# Tuning a minibinder against a TonB C-terminal domain

The surface this binder covers is a stretch of β-sheet bordered by loops and a short helical segment, where aromatic and aliphatic side chains lie among polar and charged ones. It belongs to a TonB C-terminal domain-containing protein from Bacteroidota.

Target sequence: MSDGEYMDTTSGNNEQCKEVNTYYYSVGGKYPESSSSLLKEAQIFLEKNSKTYSNNGYITFRFRINCDGKMMKKVQVLQTDENYKTNHFDKMFVNELFSFIKILDKWKIAKTKKDEPYSYITFITFKIKNGKVINIIP

Starting binder, 67 residues: MISKKKKKGISLEDIKKNEVVEIFKLETDDPNYDEYFVLLKEDGKPRMYLFHEDKKNPDDGYLVLLN

The two are predicted to dock like this:
């Protein structure tokens, strides 16, 4: 069984924000842009950088959205080739995608029945072909 | 409930009967579950699942389809 890779993040502590083991699909927490709109934004973001990359595969980022709607410090990165076998992309490419994720600022703030905010875990998977993002999941 | 597809009563052994390509164990804060990101082929189609294994009842875990 393969372990993921962690990337540097920062987050503040929030005593009013309890961490629960809840995922985006349980709280309607999918990032609110359409998959096609988000894909276009990712492609534009990446085109500002070098196009020397030619890898194929999938890069999945797993991270928690805090109760203030911000990405928390722990980010797990799971990388595979196009056949789902464990594989690693160029670290600079992964860092470029991570930089794109860090600018996303429209995350839903999850709330209990008593209107109390809480955090949740989400995933974003990039499908990569010839060093270009061709799909985003979800 | 937002989950599109959730399969209950699943063990890790049930999952391994499929054409599993990779299983990533996830760091979890939940005292009741171990969690895995599971990449497998289901009828030849690549599928991404989040698997929640109940620590007390490993035969009663659940899968959530992510793609």
């Amino acid at each position: 069984m393969s372990d993921g890779e962690y990337m540097d993040t920062t987050s503040g502590n929030n005593e009013q924000c309890k961490e629960v083991n809840t995922y985006y699909y349980s709280v309607g927490g999918k990032y609110p842009e359409s998959s096609s709109s988000l894909l276009k934004e990712a492609q534009i973001f990446l085109e500002k950088n070098s196009k020397t990359y030619s890898n194929n595969g999938y890069i999945t980022f797993r991270f928690r959205i805090n109760c203030d709607g911000k990405m928390m410090k722990k980010v797990q990165v799971l990388q595979t080739d196009e056949n789902y076998k464990t594989n690693h992309f160029d670290k600079m490419f992964v860092n470029e995608l991570f930089s794109f994720i860090k600018i996303l600022d429209k995350w839903k703030i999850a709330k209990t029945k008593k209107d109390e905010p809480y955090s949740y875990i989400t995933f974003i998977t990039f499908k990569i072909k010839n060093g270009k993002v061709i799909n985003i999941i979800p | 409930m937002i989950s599109k597809k959730k399969k209950k009563g699943i063990s890790l052994e049930d999952i391994k009967k499929n054409e599993v390509v990779e299983i990533f164990k996830l760091e979890t804060d939940d005292p009741n579950y171990d969690e895995y990101f599971v990449l497998l082929k289901e009828d030849g189609k690549p599928r991404m699942y989040l698997f929640h294994e109940d620590k007390k009842n490993p035969d009663d875990g659940y899968l959530v389809l992510l793609n």

All structures and binding outcomes here are computed, not measured. Each candidate adds mutations to the template, the best design so far, and is compared with it. Mutated positions always belong to the binder.

## V21→L/E22→D/E35→M/L39→A

Problem: V21 and L39 touch target Y84, E22 hydrogen-bonds to target S2 and T86, and E35 forms a salt bridge with target R62. Gain, loss or no change from V21→L/E22→D/E35→M/L39→A?

Solution: A large predicted loss. No reliable bound structure emerges. Removing the charge at 35 and shrinking residue 39 may both contribute.

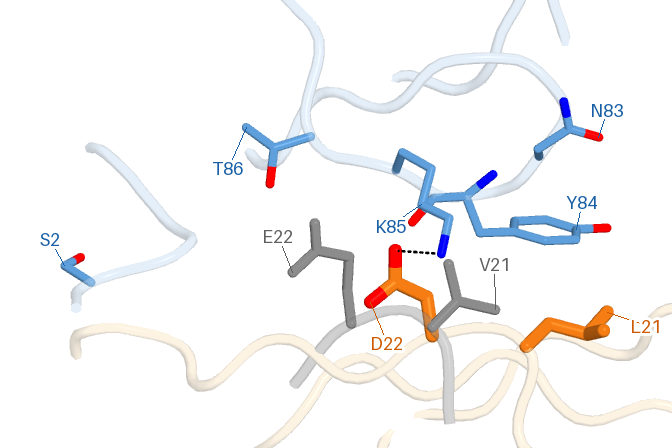
E22→D and V21→L near target S2, Y84, K85 and T86, with old side chains gray, new ones orange and target residues blue. Each close-up shows one of several predicted models, with close polar atoms joined by dashes; the text goes by what most predictions agree on, which may be fewer bonds.

## I2→F/F24→L/E35→D/L39→K

Problem: I2 has no lasting contact, while F24 rests against target S2, L78 and T80, E35 pairs with target R62, and L39 meets target Y84. Does I2→F/F24→L/E35→D/L39→K bind less or more avidly than the template?

Solution: Far less avidly, the model predicts. The binder's placement is uncertain, but losing a ring and charging a hydrophobic position plausibly disrupt packing.

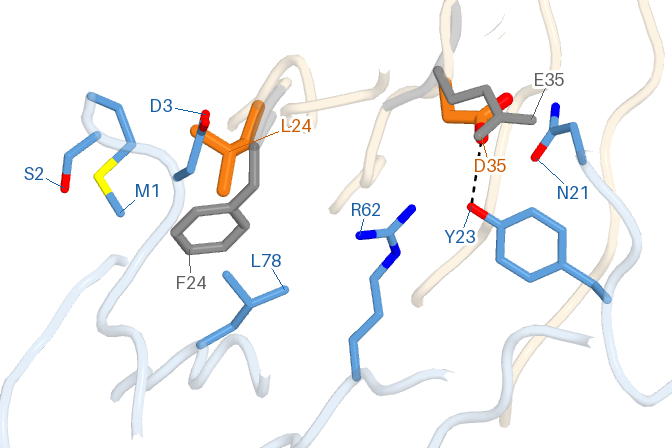
F24→L and E35→D with target S2, N21, Y23, R62 and L78.

## I23→K/L50→F

Problem: I23 touches target M1 and pairs its backbone with that of target S2. L50 sits among target Y23, Y25 and F123. Does I23→K/L50→F improve affinity?

Solution: No, predicted affinity drops. K23 only grazes target S2, F50 loses target F123, and the salt bridge from binder E35 disappears. Either mutation could be unsettling the fit.

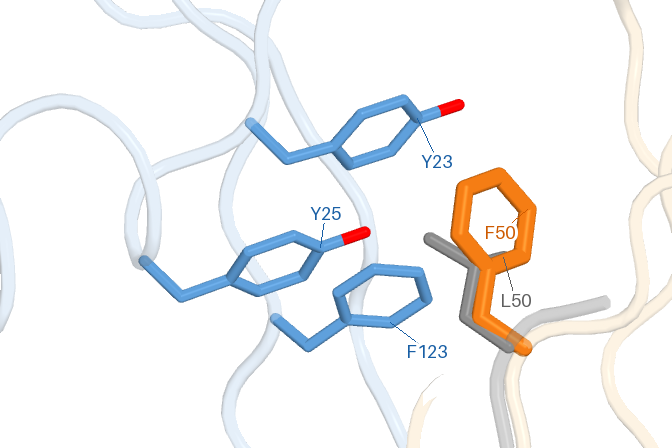
L50→F beside target Y23, Y25 and F123.

## E22→P/F24→Y/L26→E/E27→K

Problem: E22 and F24 contact target S2, L26 leans on target R62, and E27 forms a salt bridge with target K74. How would you characterise binding after E22→P/F24→Y/L26→E/E27→K?

Solution: Severely impaired in the prediction, with no dependable complex. Proline may distort the binder's strand, and K27 may repel target K74.

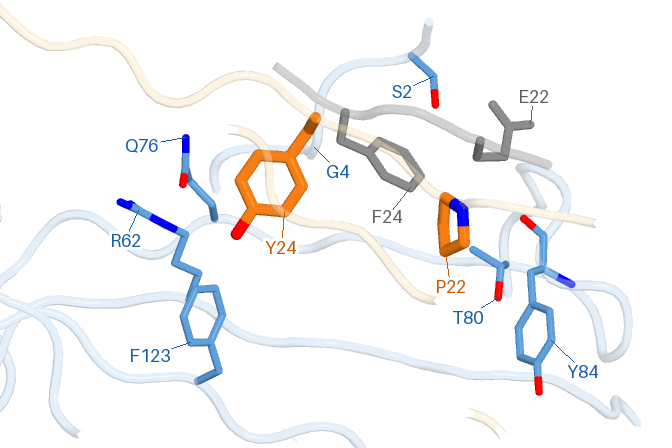
F24→Y and E22→P with target S2, Q76, T80 and Y84.

## E22→H/D30→G/P46→K/L50→F

Problem: E22 hydrogen-bonds to target T86 and D30 to target N21, while P46 touches target Y84 and L50 target Y25. Would dropping E22→H/D30→G/P46→K/L50→F mean missing a better binder?

Solution: No, drop it; predicted binding declines sharply. K46 hydrogen-bonds to target N83, but H22 loses target T86, G30 disengages and the binder shifts. The lost polar contacts may have helped position it.

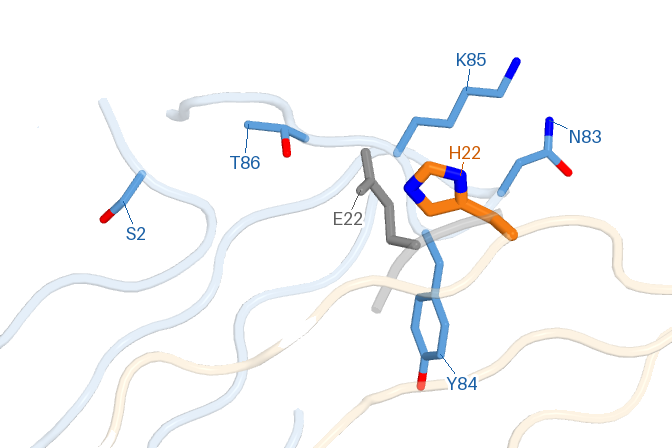
E22→H beside target S2, Y84, K85 and T86.

## I2→Q/F37→N

Problem: I2 has no regular partner, and F37 lies against target T60, L78 and F123. Gain, loss or no change from I2→Q/F37→N?

Solution: A large computed loss, with no trustworthy binding orientation. F37→N is the likelier cause, though it is not tested alone: a small polar amide would cover this largely hydrophobic patch poorly.

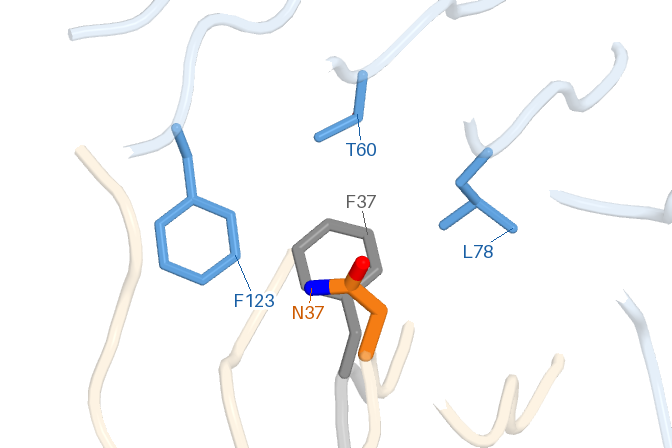
F37→N with target T60, L78 and F123.

## E22→D/E27→D/T28→Y/V64→L

Problem: E22 bonds to target S2 and T86, and E27 to target Y6, R62 and K74. T28 brushes target N21, and V64 touches target Y25. Does E22→D/E27→D/T28→Y/V64→L bind less or more avidly?

Solution: Much less avidly, as modelled. D22 loses target S2, D27 and L64 keep their partners, and Y28 meets target N21 and I121. Binder D30 and E35 lose contacts with target N21, so the tyrosine may be crowding them.

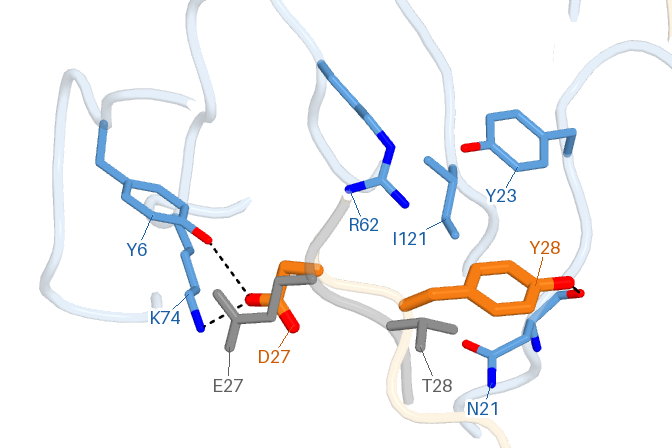
E27→D and T28→Y with target Y6, N21, R62, K74 and I121.

## S3→L/F24→V

Problem: S3 skims target Y25, while F24 spans target S2, L78 and T80. Could you tell me whether S3→L/F24→V improves affinity?

Solution: No, computed affinity drops. L3 makes no lasting contact, and V24 touches target D3 and L78 but loses S2 and T80. Valine is probably too small to replace the ring.

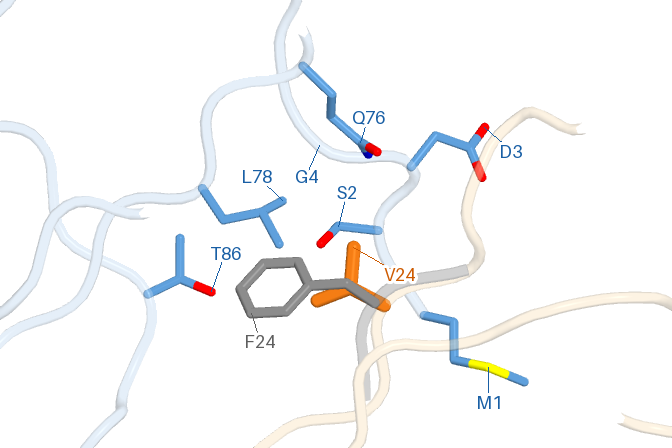
F24→V near target S2, D3 and L78.

## E22→N/E27→D

Problem: E22 contacts target S2, K85 and T86, and E27 engages target Y6, R62 and K74. How would you characterise binding after E22→N/E27→D?

Solution: Predicted binding improves, and this candidate becomes the template. N22 hydrogen-bonds to target T86 and the backbone of target Y84. D27 keeps its partners, its backbone and that of binder K25 gain bonds to target Q76, and binder L26 reaches target F123.

Shorter side chains may let this stretch settle closer. Neither mutation earns sole credit, and D27 also appeared in an earlier losing candidate.

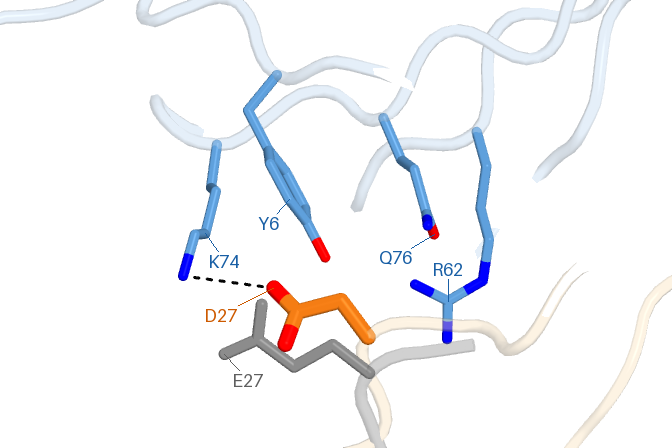
E27→D with target Y6, R62, K74 and Q76.

## I10→V/E13→D/Y49→V/D59→K

Problem: None of these binder residues consistently touches the target. Would dropping I10→V/E13→D/Y49→V/D59→K mean missing a better binder?

Solution: Yes, keep it; it is predicted to bind better, and all four mutations join the template. The new residues make no lasting contact either. Binder D29 gains a salt bridge with target R64, while some packing is lost, including binder F37 against target F123. The effect seems indirect, and the contacts leave its cause unclear.

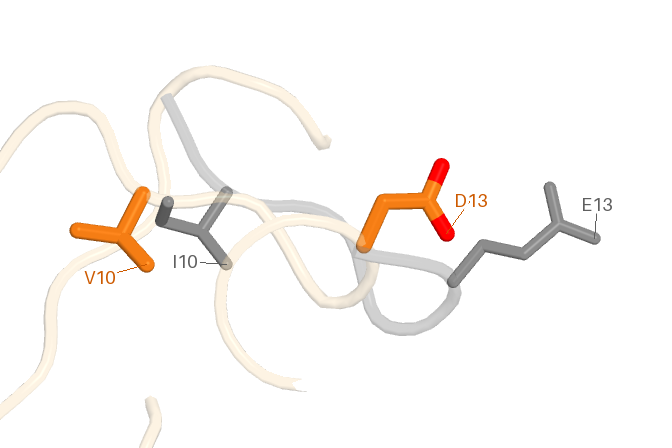
I10→V and E13→D, with no target residue near enough to draw.

## V21→R/D27→N/D30→V/M48→S

Problem: V21 touches target Y84, the D27 backbone bonds to target R62 and Q76, and D30 bonds to target N21. M48 nestles among target Y58, Y84, T125 and I137. Gain, loss or no change from V21→R/D27→N/D30→V/M48→S?

Solution: A large modelled loss. S48 merely brushes target Y84, and N27 and V30 lose those hydrogen bonds. An emptied pocket and a loosened loop could both matter.

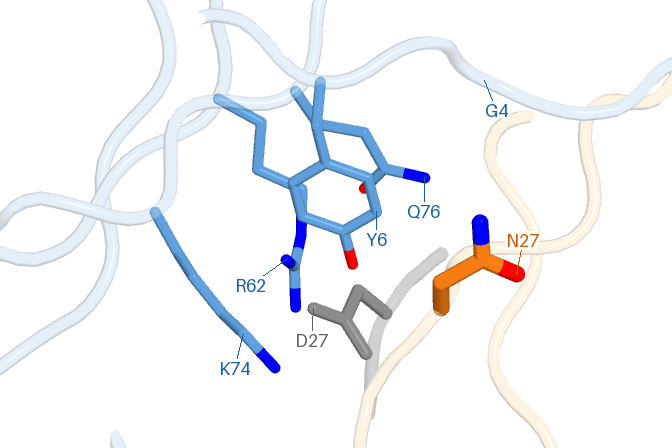
D27→N with target Y6, R62, K74 and Q76.

## N22→G/D27→E/M48→R/H52→F

Problem: N22 bonds to target Y84 and T86, D27 to target R62 and Q76, and H52 to target Y25. M48 occupies the pocket by target Y58. Does N22→G/D27→E/M48→R/H52→F bind less or more avidly?

Solution: Far less avidly, by prediction. E27 pairs with target K74, but G22 and F52 lose their hydrogen bonds. R48 bonds to target T125 while leaving Y58 and Y84, suggesting that charge suits this pocket poorly.

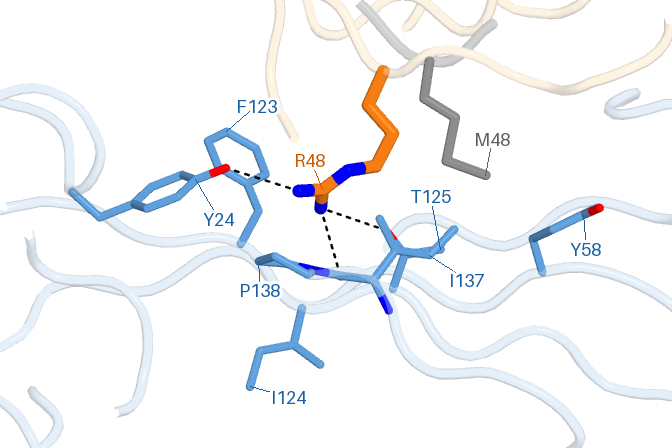
M48→R among target Y58, T125 and I137.

## F24→Y/L26→N/F37→Y/R47→A

Problem: F24 and F37 share target L78, L26 touches target R62 and F123, and R47 grazes target Y84. Does F24→Y/L26→N/F37→Y/R47→A improve affinity?

Solution: No, expected affinity drops steeply, and the binder cannot be placed reliably. Burying hydroxyls and an amide without hydrogen-bond partners is costly, which may explain the result.

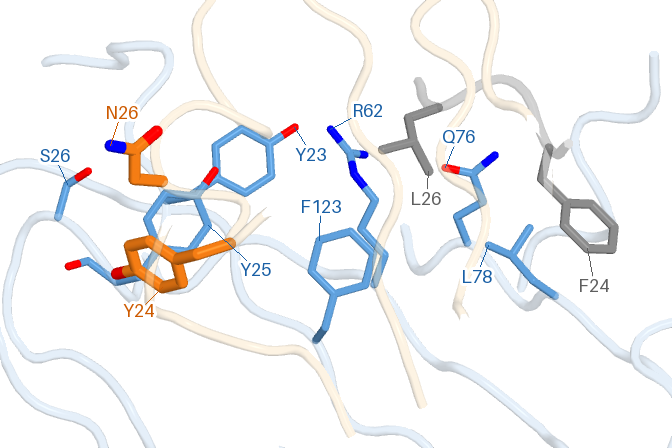
F24→Y and L26→N, overlaid on the template's pose, near target R62, L78 and F123.

## N22→V/M48→L

Problem: N22 hydrogen-bonds to target Y84 and T86, and M48 contacts target Y58, Y84, T125 and I137. How would you characterise binding after N22→V/M48→L?

Solution: Predicted binding is greatly impaired. V22 makes only glancing contacts, and L48 retains just target I137. Valine's side chain cannot hydrogen-bond, and branched leucine probably lacks methionine's flexible reach.

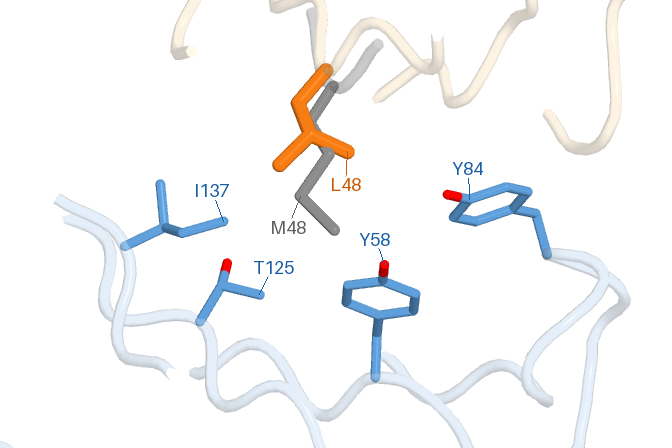
M48→L with target Y58, Y84, T125 and I137.

## L26→R/L40→M/P46→L/R47→M

Problem: L26 lies against target R62 and F123. P46 rests on target Y84, which binder L40 and R47 only skim. Would dropping L26→R/L40→M/P46→L/R47→M mean missing a better binder?

Solution: No, drop it; computed binding declines sharply, leaving no convincing complex. R26 may repel target R62, and replacing the proline could reshape the binder's strand.

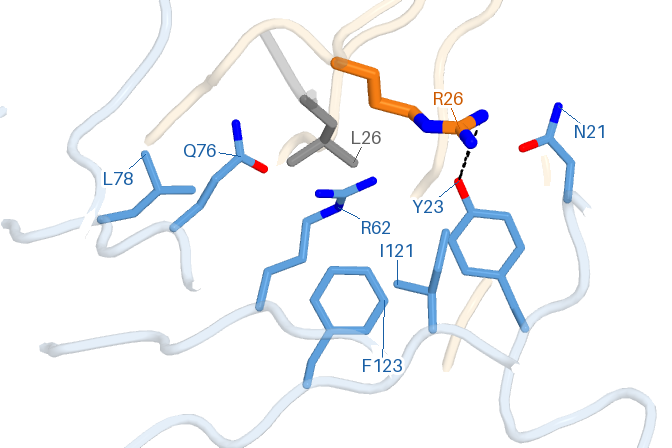
L26→R near target Y23, R62 and F123.

## F24→W/L26→I

Problem: F24 covers target S2, L78 and T80, and L26 bridges target R62 and F123. Gain, loss or no change from F24→W/L26→I?

Solution: A large predicted loss. W24 hydrogen-bonds to target S2 but loses T80, and I26 loses target F123. Binder K25 no longer pairs with the target's S2 backbone. Both replacements are hydrophobic, so shape is the likely problem.

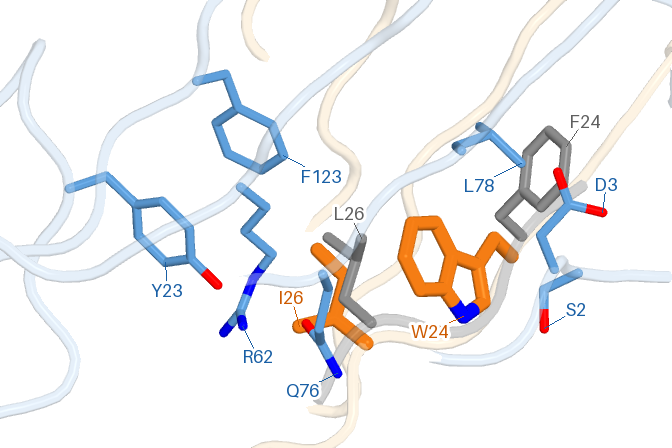
F24→W and L26→I with target S2, R62, L78 and F123.

## What this target wants from a binder

The best design carries I10→V/E13→D/E22→N/E27→D/Y49→V/D59→K. It is predicted to bind far better than the starting design, with a confidently modelled interface.

Final sequence: MISKKKKKGVSLDDIKKNEVVNIFKLDTDDPNYDEYFVLLKEDGKPRMVLFHEDKKNPKDGYLVLLN

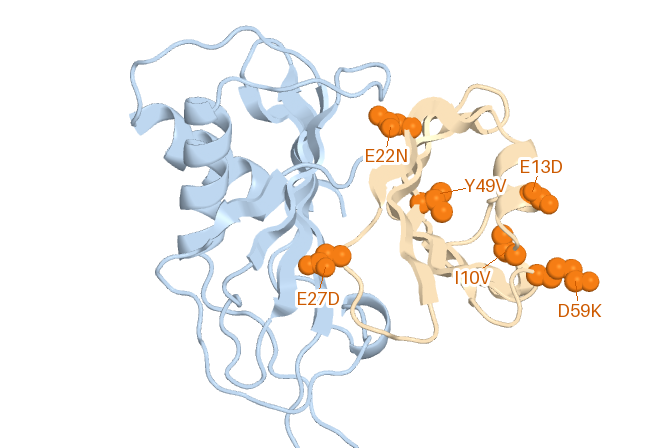
The final complex, with the target pale blue, the binder pale orange and its mutated side chains as orange spheres.

The predictions favor a closely fitted hydrophobic center: binder F24 and F37 around target L78, binder L26 against target R62 and F123, and binder M48 among target Y58, Y84, T125 and I137. Around it they favor short polar side chains, with binder N22 at target Y84 and T86, and binder D27, D29 and D30 near target Y6, R64 and N21 respectively.

Because mutations always came in groups, rules for single positions remain inferences. The predictions argue against resizing the ring at binder position 24, putting polar or charged groups at 26, 37 or 48, and removing the hydrogen-bonding side chain at 22. Even conservative hydrophobic swaps at 26 and 48 appear best avoided.